# Nanobody substitutions at the RelE interface

The target is RelE, the mRNA-degrading endonuclease of the RelBE toxin-antitoxin system from Actinomycetes.

Target sequence: MSTPEHGHDEEQRQPYTLTLRRPARRALAEELPLEAAIAVGELLSGDLLTSPRRVGKRLYPPLDHLYSARRGEYRILYEINDHTRTVTVASIRHRRDAYHT

Starting nanobody (VHH), numbered sequentially along the chain: EVQLLESGGGEVQPGGSLRLSCAASGFTFGRYIMSWYRQAPGKQREWVSIILVLGVTLYAESVKGRFTISRDNAKNTLYLQMSSLRAEDTAVYYCARKEFGRGGRPLPLDSLYWGQGTLVTVKP

Folding the sequences together gives this model.
Amino acid sequence: MSTPEHGHDEEQRQPYTLTLRRPARRALAEELPLEAAIAVGELLSGDLLTSPRRVGKRLYPPLDHLYSARRGEYRILYEINDHTRTVTVASIRHRRDAYHT
Amino acid sequence: EVQLLESGGGEVQPGGSLRLSCAASGFTFGRYIMSWYRQAPGKQREWVSIILVLGVTLYAESVKGRFTISRDNAKNTLYLQMSSLRAEDTAVYYCARKEFGRGGRPLPLDSLYWGQGTLVTVKP
């Protein structure tokens, strides 16, 4: 496979630290089907922490402090704090339930 | 080289307890999703428990309340504490590391790197 364009950032910096807010933790532990929980867990432990801006899209104002990534039928909303190098996952929702934040 | 080495199996009476360990080497243990599977004689391997990111744990219904998965990242070791053991828990227990895709590609749920297994026998 071809070399990713952002490999230099991964080589130069430590991965971000992950934090889950209660809705996201509850989703993983109690709400997602097993397959989805594992697939989302892979994203959260991997690419989200090494390249959080690459794996998701920034939302539009007034929610432009948030990013959204997808894994399967689920949307993951998160914030990036570069000062603390922390990615905080705010929620994990089925994409068809978007009106329930 | 990636290695997963299970230990702690043995014979136990019904209602008894055992603690299984899985010593991991050759990879950054704390970054990986880890799981336990088991295989009884003549049956397909079945999922028992999984520990996800930040210590989120899930269990097969048949073991909820009796088994506890845990990990010690400083010791590169995965554990399964088993209690209230029953004859149907007799199986070879496998430690497994979930493989993940490079470059953002998801892999099948059962893309796993397996340990050698440890036998648990619950006497009738």

All structures and effects on binding here are a prediction model's estimates, and none has been measured.

## CDR2 and the neighboring loops

The first candidate is I50L+L54G, with the starting nanobody as the template. When this pair is modeled, the complex is greatly destabilized. In the template, binder Ile50 rests against target Ile38, while binder Leu54 lies across target Leu18, Thr19 and Leu20 and makes a backbone hydrogen bond to target Arg25. The candidate cannot be placed reliably on the target, so it has no new contacts to inspect. Glycine removes a hydrophobic side chain and loosens the backbone, and leucine moves the branch point at position 50. Either could spoil the fit, and neither is kept.

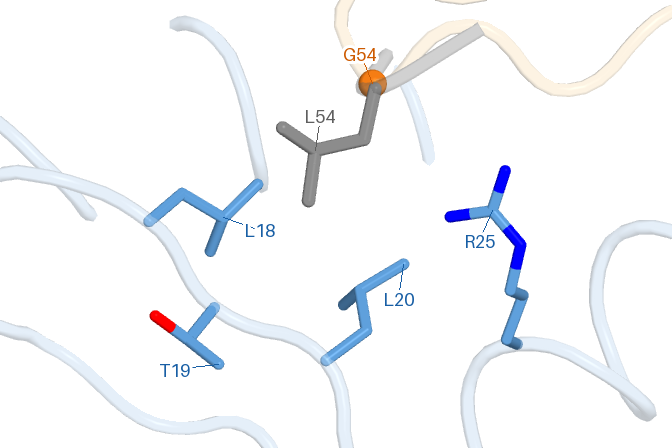
L54G laid onto the template's pose, with the old side chain in gray, the new residue in orange, and target Leu18, Thr19, Leu20 and Arg25 in blue. Dashes in these pictures mark polar contacts in a single prediction; the text counts only contacts that most of the models share.

With L58I installed, the nanobody is predicted to be an inferior binder. Binder Leu58 sits against target Ala29, whereas Ile58 only grazes target Leu28, Ala29 and Ala37. Isoleucine is the same size as leucine but branches closer to the backbone, and in this pose it seems to trade snug packing for glancing contact. The template keeps Leu58.

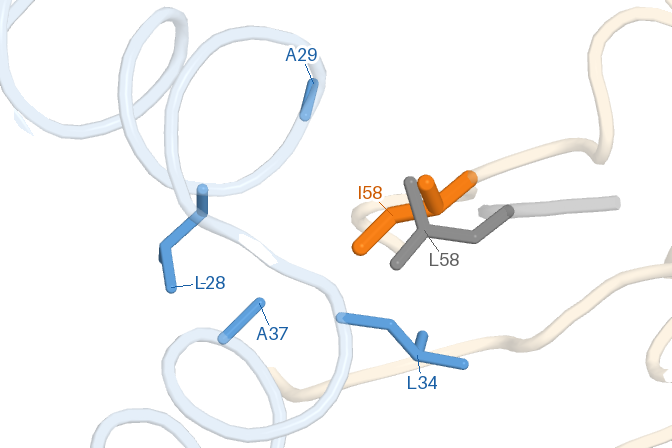
L58I beside target Leu28, Ala29, Leu34 and Ala37.

Adding V53P+V56T should make binding much weaker. Binder Val53 contacts target Leu18 and Ser45, and binder Val56 nestles among target Arg25, Leu28 and Ala29 on a helix. With both replaced, no dependable binding geometry emerges. Proline may distort the CDR2 turn, and threonine puts a hydroxyl where valine offers a methyl group to a largely nonpolar patch. Their effects cannot be separated, and both are dropped.

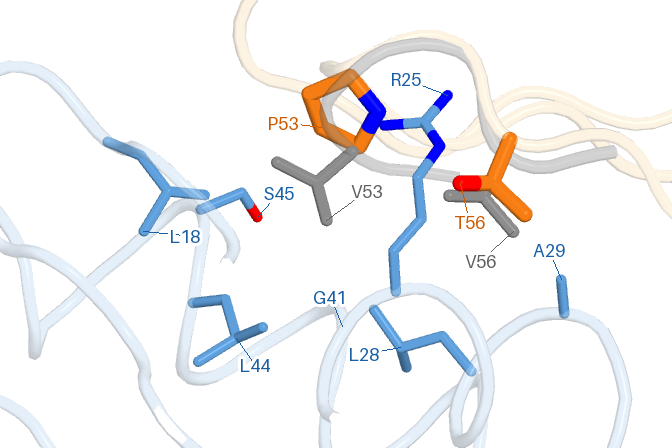
V53P+V56T laid onto the template's pose, near target Leu18, Arg25, Leu28, Ala29 and Ser45.

The I33Y+R105F candidate alters CDR1 and CDR3 of the template, and it is computed to be the weaker binder. Binder Ile33 lies against target Gly41 and Glu42. Tyr33 stays on Gly41 and forms hydrogen bonds to its backbone and to target Ser45, but leaves Glu42. Binder Arg105 has no lasting contact, while Phe105 reaches target Glu35, which binder Leu109 now no longer touches.

The new hydrogen bonds may not repay the cost of stripping water from polar groups, and a phenyl ring is an indifferent partner for a carboxylate. Either substitution could be responsible, and the template is unchanged.

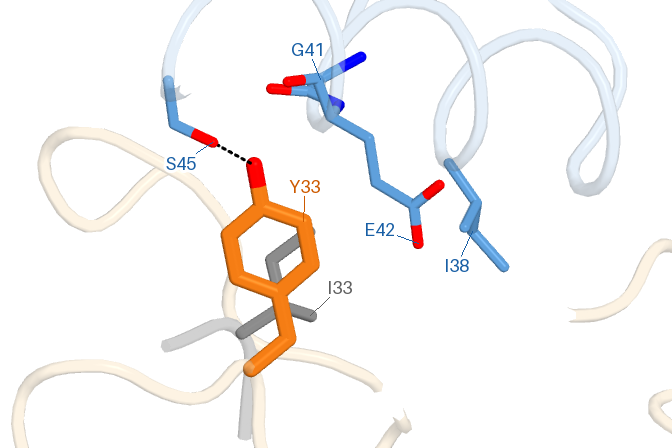
I33Y with target Ile38, Gly41, Glu42 and Ser45.

For V56M, the predicted affinity shows a steep decline from the template. Binder Val56 fits against target Arg25, Leu28 and Ala29, but the Met56 candidate has no trustworthy placement. Since this substitution comes alone, it shows that a hydrophobic side chain is not enough here. The site probably suits a short, branched residue and has little room for a long, flexible one. Val56 stays.

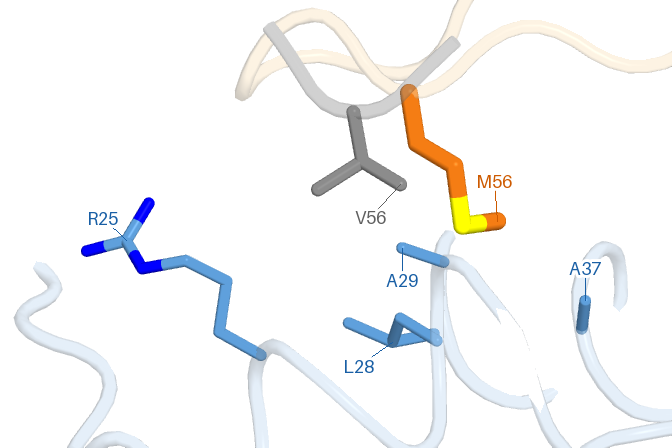
V56M with target Arg25, Leu28, Ala29 and Ala37.

## The target surface around Gly41 and Ser45

When I33V is modeled, the complex is strongly destabilized. Valine is just one carbon smaller than binder Ile33, which touches target Gly41 and Glu42, yet the docking becomes uncertain. Glycine leaves a shallow hollow on a helix surface, and the extra reach of isoleucine may be needed to meet this stretch of the target. The template retains Ile33.

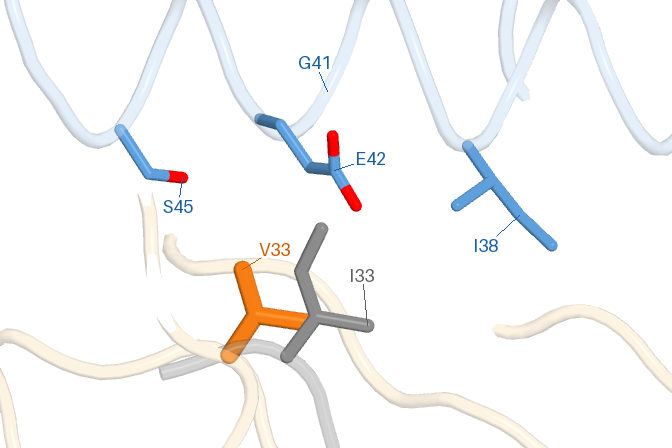
I33V with target Ile38, Gly41, Glu42 and Ser45.

With L54I installed, the nanobody is expected to be a superior binder. Binder Leu54 lies along target Leu18, Thr19 and Leu20, with its backbone hydrogen bond to target Arg25. Ile54 keeps Leu18 and exchanges the others for target Leu44 and Ser45, bridging a strand and a helix.

The whole pose shifts as well. Binder Leu109 gains target Leu34, while binder Ile33 leaves target Gly41 and binder Val56 leaves target Arg25. A plausible reading is that isoleucine fits the nonpolar space between target Leu18 and Leu44 well enough to outweigh these losses. This candidate becomes the template.

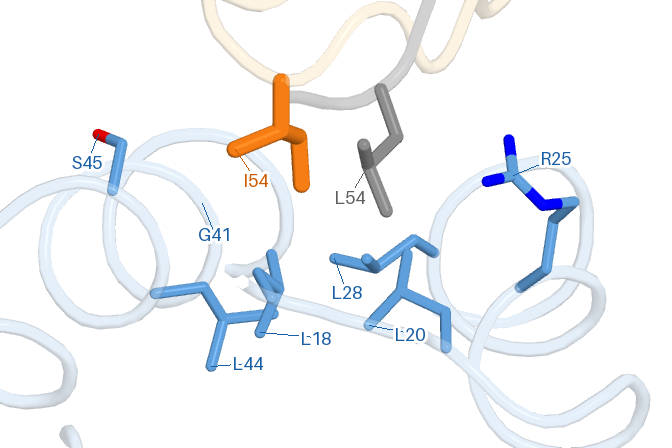
L54I among target Leu18, Leu20, Arg25, Leu44 and Ser45.

Adding L52I+F100H to this template should weaken binding. Binder Leu52 contacts target Ile38 in the shifted pose, and Ile52 touches both Ile38 and target Ala37. Binder Phe100 rests on target Glu42, whereas His100 finds no persistent partner.

Some contacts of the starting design return: binder Ile33 with target Gly41, binder Val53 with target Leu18, and a salt bridge from binder Lys98 to target Glu42. However, binder Val53 and Ile54 both lose target Ser45, and Ile54 also loses target Leu44. The pair seems to undo part of the new CDR2 seating, and the salt bridge apparently does not compensate. Neither substitution is carried forward.

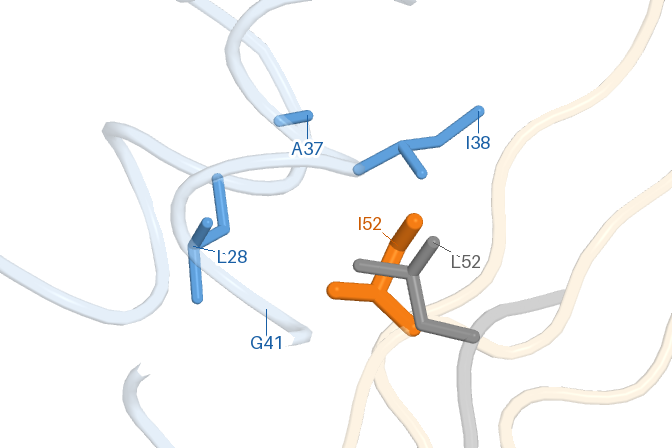
L52I with target Leu28, Ala37, Ile38 and Gly41.

Built from the same template, I54R+V56T is predicted to be by far the weaker binder. Binder Ile54 contacts target Leu18, Leu44 and Ser45, and binder Val56 covers target Leu28 and Ala29, but the candidate settles into no reliable pose. Arginine would bring a long, charged side chain into a leucine-lined site, and threonine adds polarity to the other patch. V56T has now appeared in two poorly rated candidates, though never alone, so its own cost is unknown. Both substitutions are discarded.

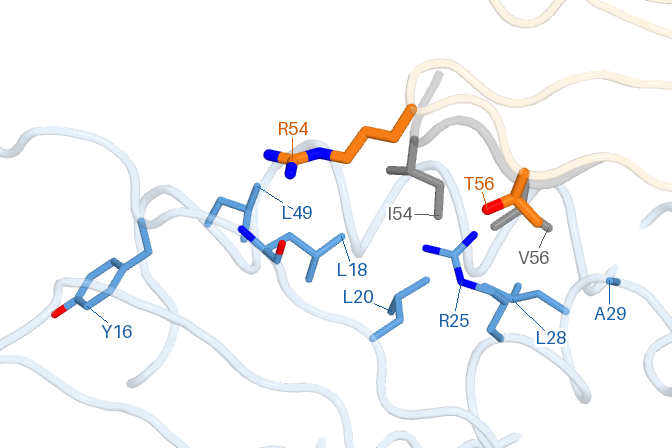
I54R+V56T laid onto the template's pose, near target Tyr16, Leu18, Leu20, Arg25, Leu28 and Ala29.

For I33V+F100H, the computed affinity falls far below that of the template. Binder Ile33 and Phe100 both lean on target Glu42, presumably on the nonpolar stem of its side chain. Neither Val33 nor His100 holds a stable contact, and binder Leu109 also slips off target Leu34. The result agrees with the earlier response to I33V alone, although the smaller, more polar histidine may contribute. The template keeps Ile33 and Phe100.

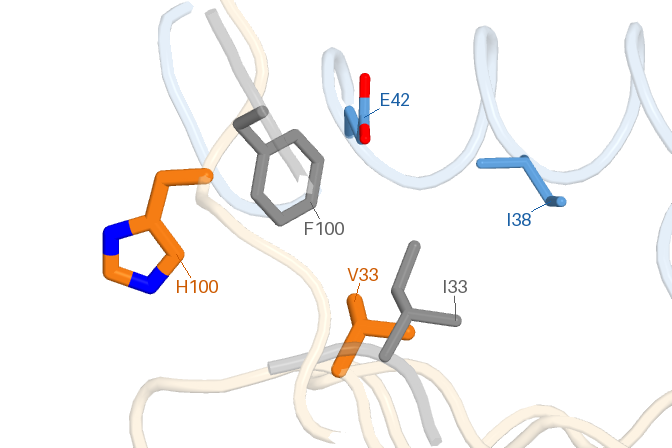
I33V+F100H with target Ile38 and Glu42.

## CDR2 and CDR3 along the target helices

When V53N+V56K is modeled, the complex loses a great deal of stability. In the template, binder Val53 meets target Ser45 and binder Val56 meets target Leu28 and Ala29. The candidate's placement is too uncertain to assign contacts. Asparagine could in principle hydrogen bond to serine, but nothing here shows that it does. Lysine is long like methionine, and it would also put a positive charge near target Arg25 and Arg26. Either change may be at fault, and both valines stay.

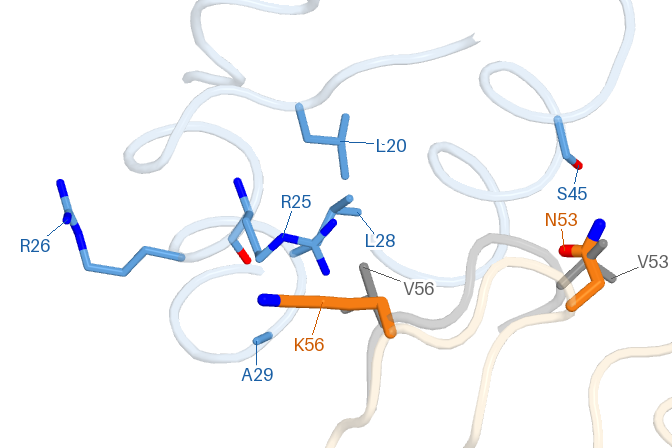
V53N+V56K laid onto the template's pose, near target Arg25, Arg26, Leu28, Ala29 and Ser45.

With L107A installed, the nanobody is predicted to be a roughly equivalent binder. Neither Leu107 nor Ala107 in CDR3 engages the target consistently, which probably explains the tolerance. Binder Ile33 and Phe100 both lose their packing against target Glu42 without an evident penalty, so those contacts alone are unlikely to explain the result for I33V+F100H. With no clear gain, the template keeps Leu107.

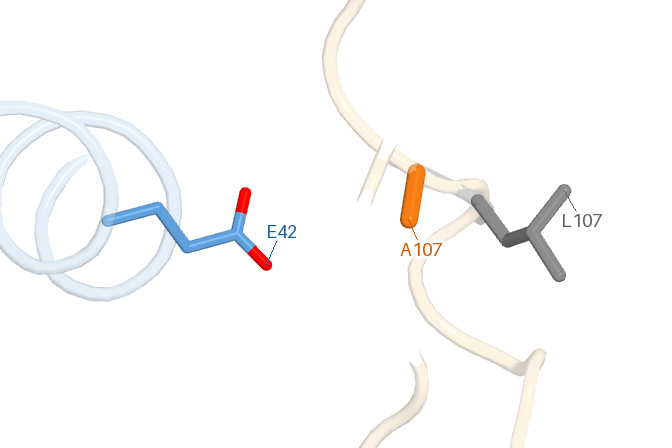
L107A with target Glu42.

Adding L52M should make binding weaker. Binder Leu52 sits on target Ile38, whereas Met52 leaves it for target Leu28, Ala37 and Gly41, and binder Lys98 picks up contact with Ile38. The contacts do not readily explain the decline. Methionine may lose more flexibility on binding, or it may fit less closely than branched leucine despite its wider reach. Leu52 is retained.

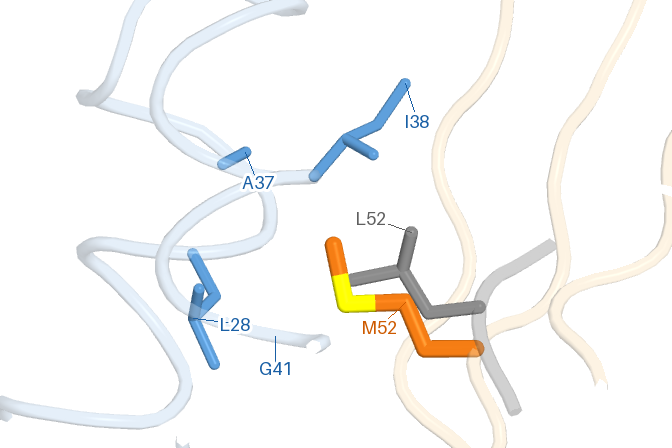
L52M with target Leu28, Ala37, Ile38 and Gly41.

The I50Q+F100K candidate is built from the template, and in the prediction it is much the weaker binder. Binder Ile50 packs against target Ile38 and binder Phe100 against target Glu42, while the candidate yields no credible pose. Glutamine would press a polar amide against a hydrocarbon side chain. Lysine might be expected to pair with Glu42, but any such attraction fails to rescue this combination. The loss cannot be assigned to one position, and neither substitution is adopted.

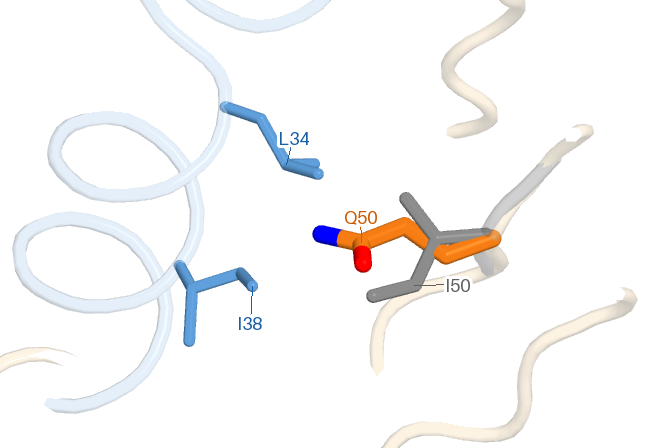
I50Q laid onto the template's pose, beside target Leu34 and Ile38.

For T57A+L58I, the predicted affinity is an improvement over the template. Binder residue 57 only brushes target Ala29, whether it is threonine or alanine. The visible change is at binder position 58, where leucine contacts target Leu28 and Ala29 and isoleucine instead meets target Leu34. That joins it to a hydrophobic cluster with binder Trp47 and Leu109.

L58I alone is unfavorable in the starting design, so context evidently matters. The pose that follows L54I may bring target Leu34 within reach, or Ala57 may ease the local backbone or supply the benefit itself. No candidate separates these possibilities, and both substitutions enter the template.

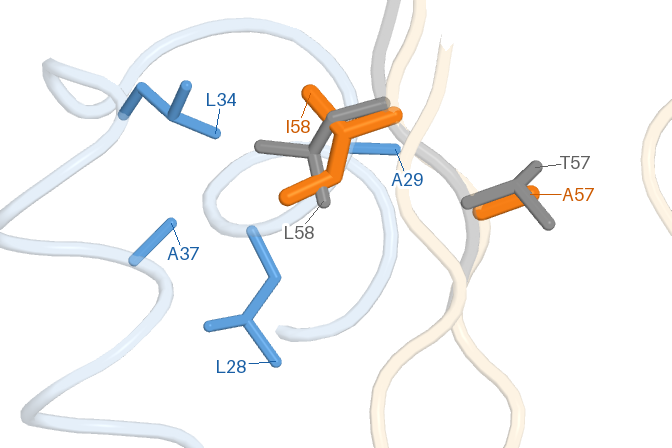
T57A+L58I with target Leu28, Ala29, Leu34 and Ala37.

When L107A+P108S is modeled on this template, the complex is destabilized. Neither binder position keeps a regular contact with the target, before or after. Their neighbors do change: binder Phe100 loses target Glu42 and binder Leu109 loses target Leu34, while binder Lys98 gains target Ile38. Because L107A alone is about neutral in the previous template, suspicion falls on the loss of Pro108, whose ring may hold CDR3 in shape. A joint effect remains possible, and the pair is not kept.

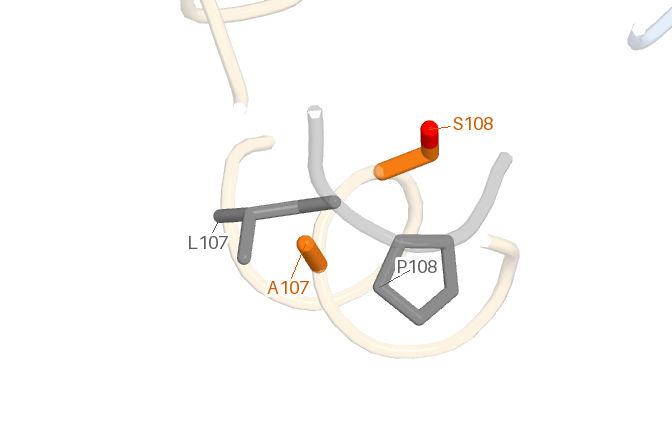
L107A+P108S, with no target residue near enough to be drawn.

## The interface as a whole

The best design carries L54I+T57A+L58I. It is predicted to bind far better than the starting nanobody, and its interface is modeled with confidence.

Final sequence: EVQLLESGGGEVQPGGSLRLSCAASGFTFGRYIMSWYRQAPGKQREWVSIILVIGVAIYAESVKGRFTISRDNAKNTLYLQMSSLRAEDTAVYYCARKEFGRGGRPLPLDSLYWGQGTLVTVKP

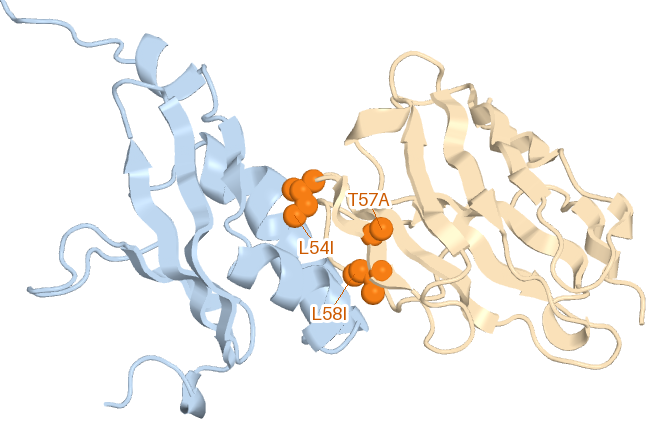
The whole final complex, with the target in pale blue, the binder in pale orange, and the side chains changed by L54I+T57A+L58I as orange spheres.

The predictions favor a mostly hydrophobic binding surface centered on CDR2, with closely matched side-chain shapes. Binder position 54 prefers isoleucine to leucine, bridging target Leu18, Leu44 and Ser45. Compact valines at binder positions 53 and 56 meet target Ser45 and the Leu28 and Ala29 patch, respectively, and branched binder Ile50 and Leu52 cover target Ile38. Binder Trp47, Ile58 and Leu109 gather around target Leu34, with Ile58 supported only in the company of Ile54 and Ala57. Outside CDR2, the models favor keeping binder Ile33 and the aromatic Phe100 next to target Glu42, and probably Pro108 to support the loop.

The predictions argue against methionine at binder position 52 or 56 and against shortening Ile33. They also disfavor the combinations that put polar or charged residues, glycine or proline into the CDR2 contact positions, although those substitutions are seen only in pairs. Candidates that gain hydrogen bonds or a salt bridge at the expense of existing packing are predicted to bind less well, so close nonpolar fit is the feature to preserve against this face of RelE.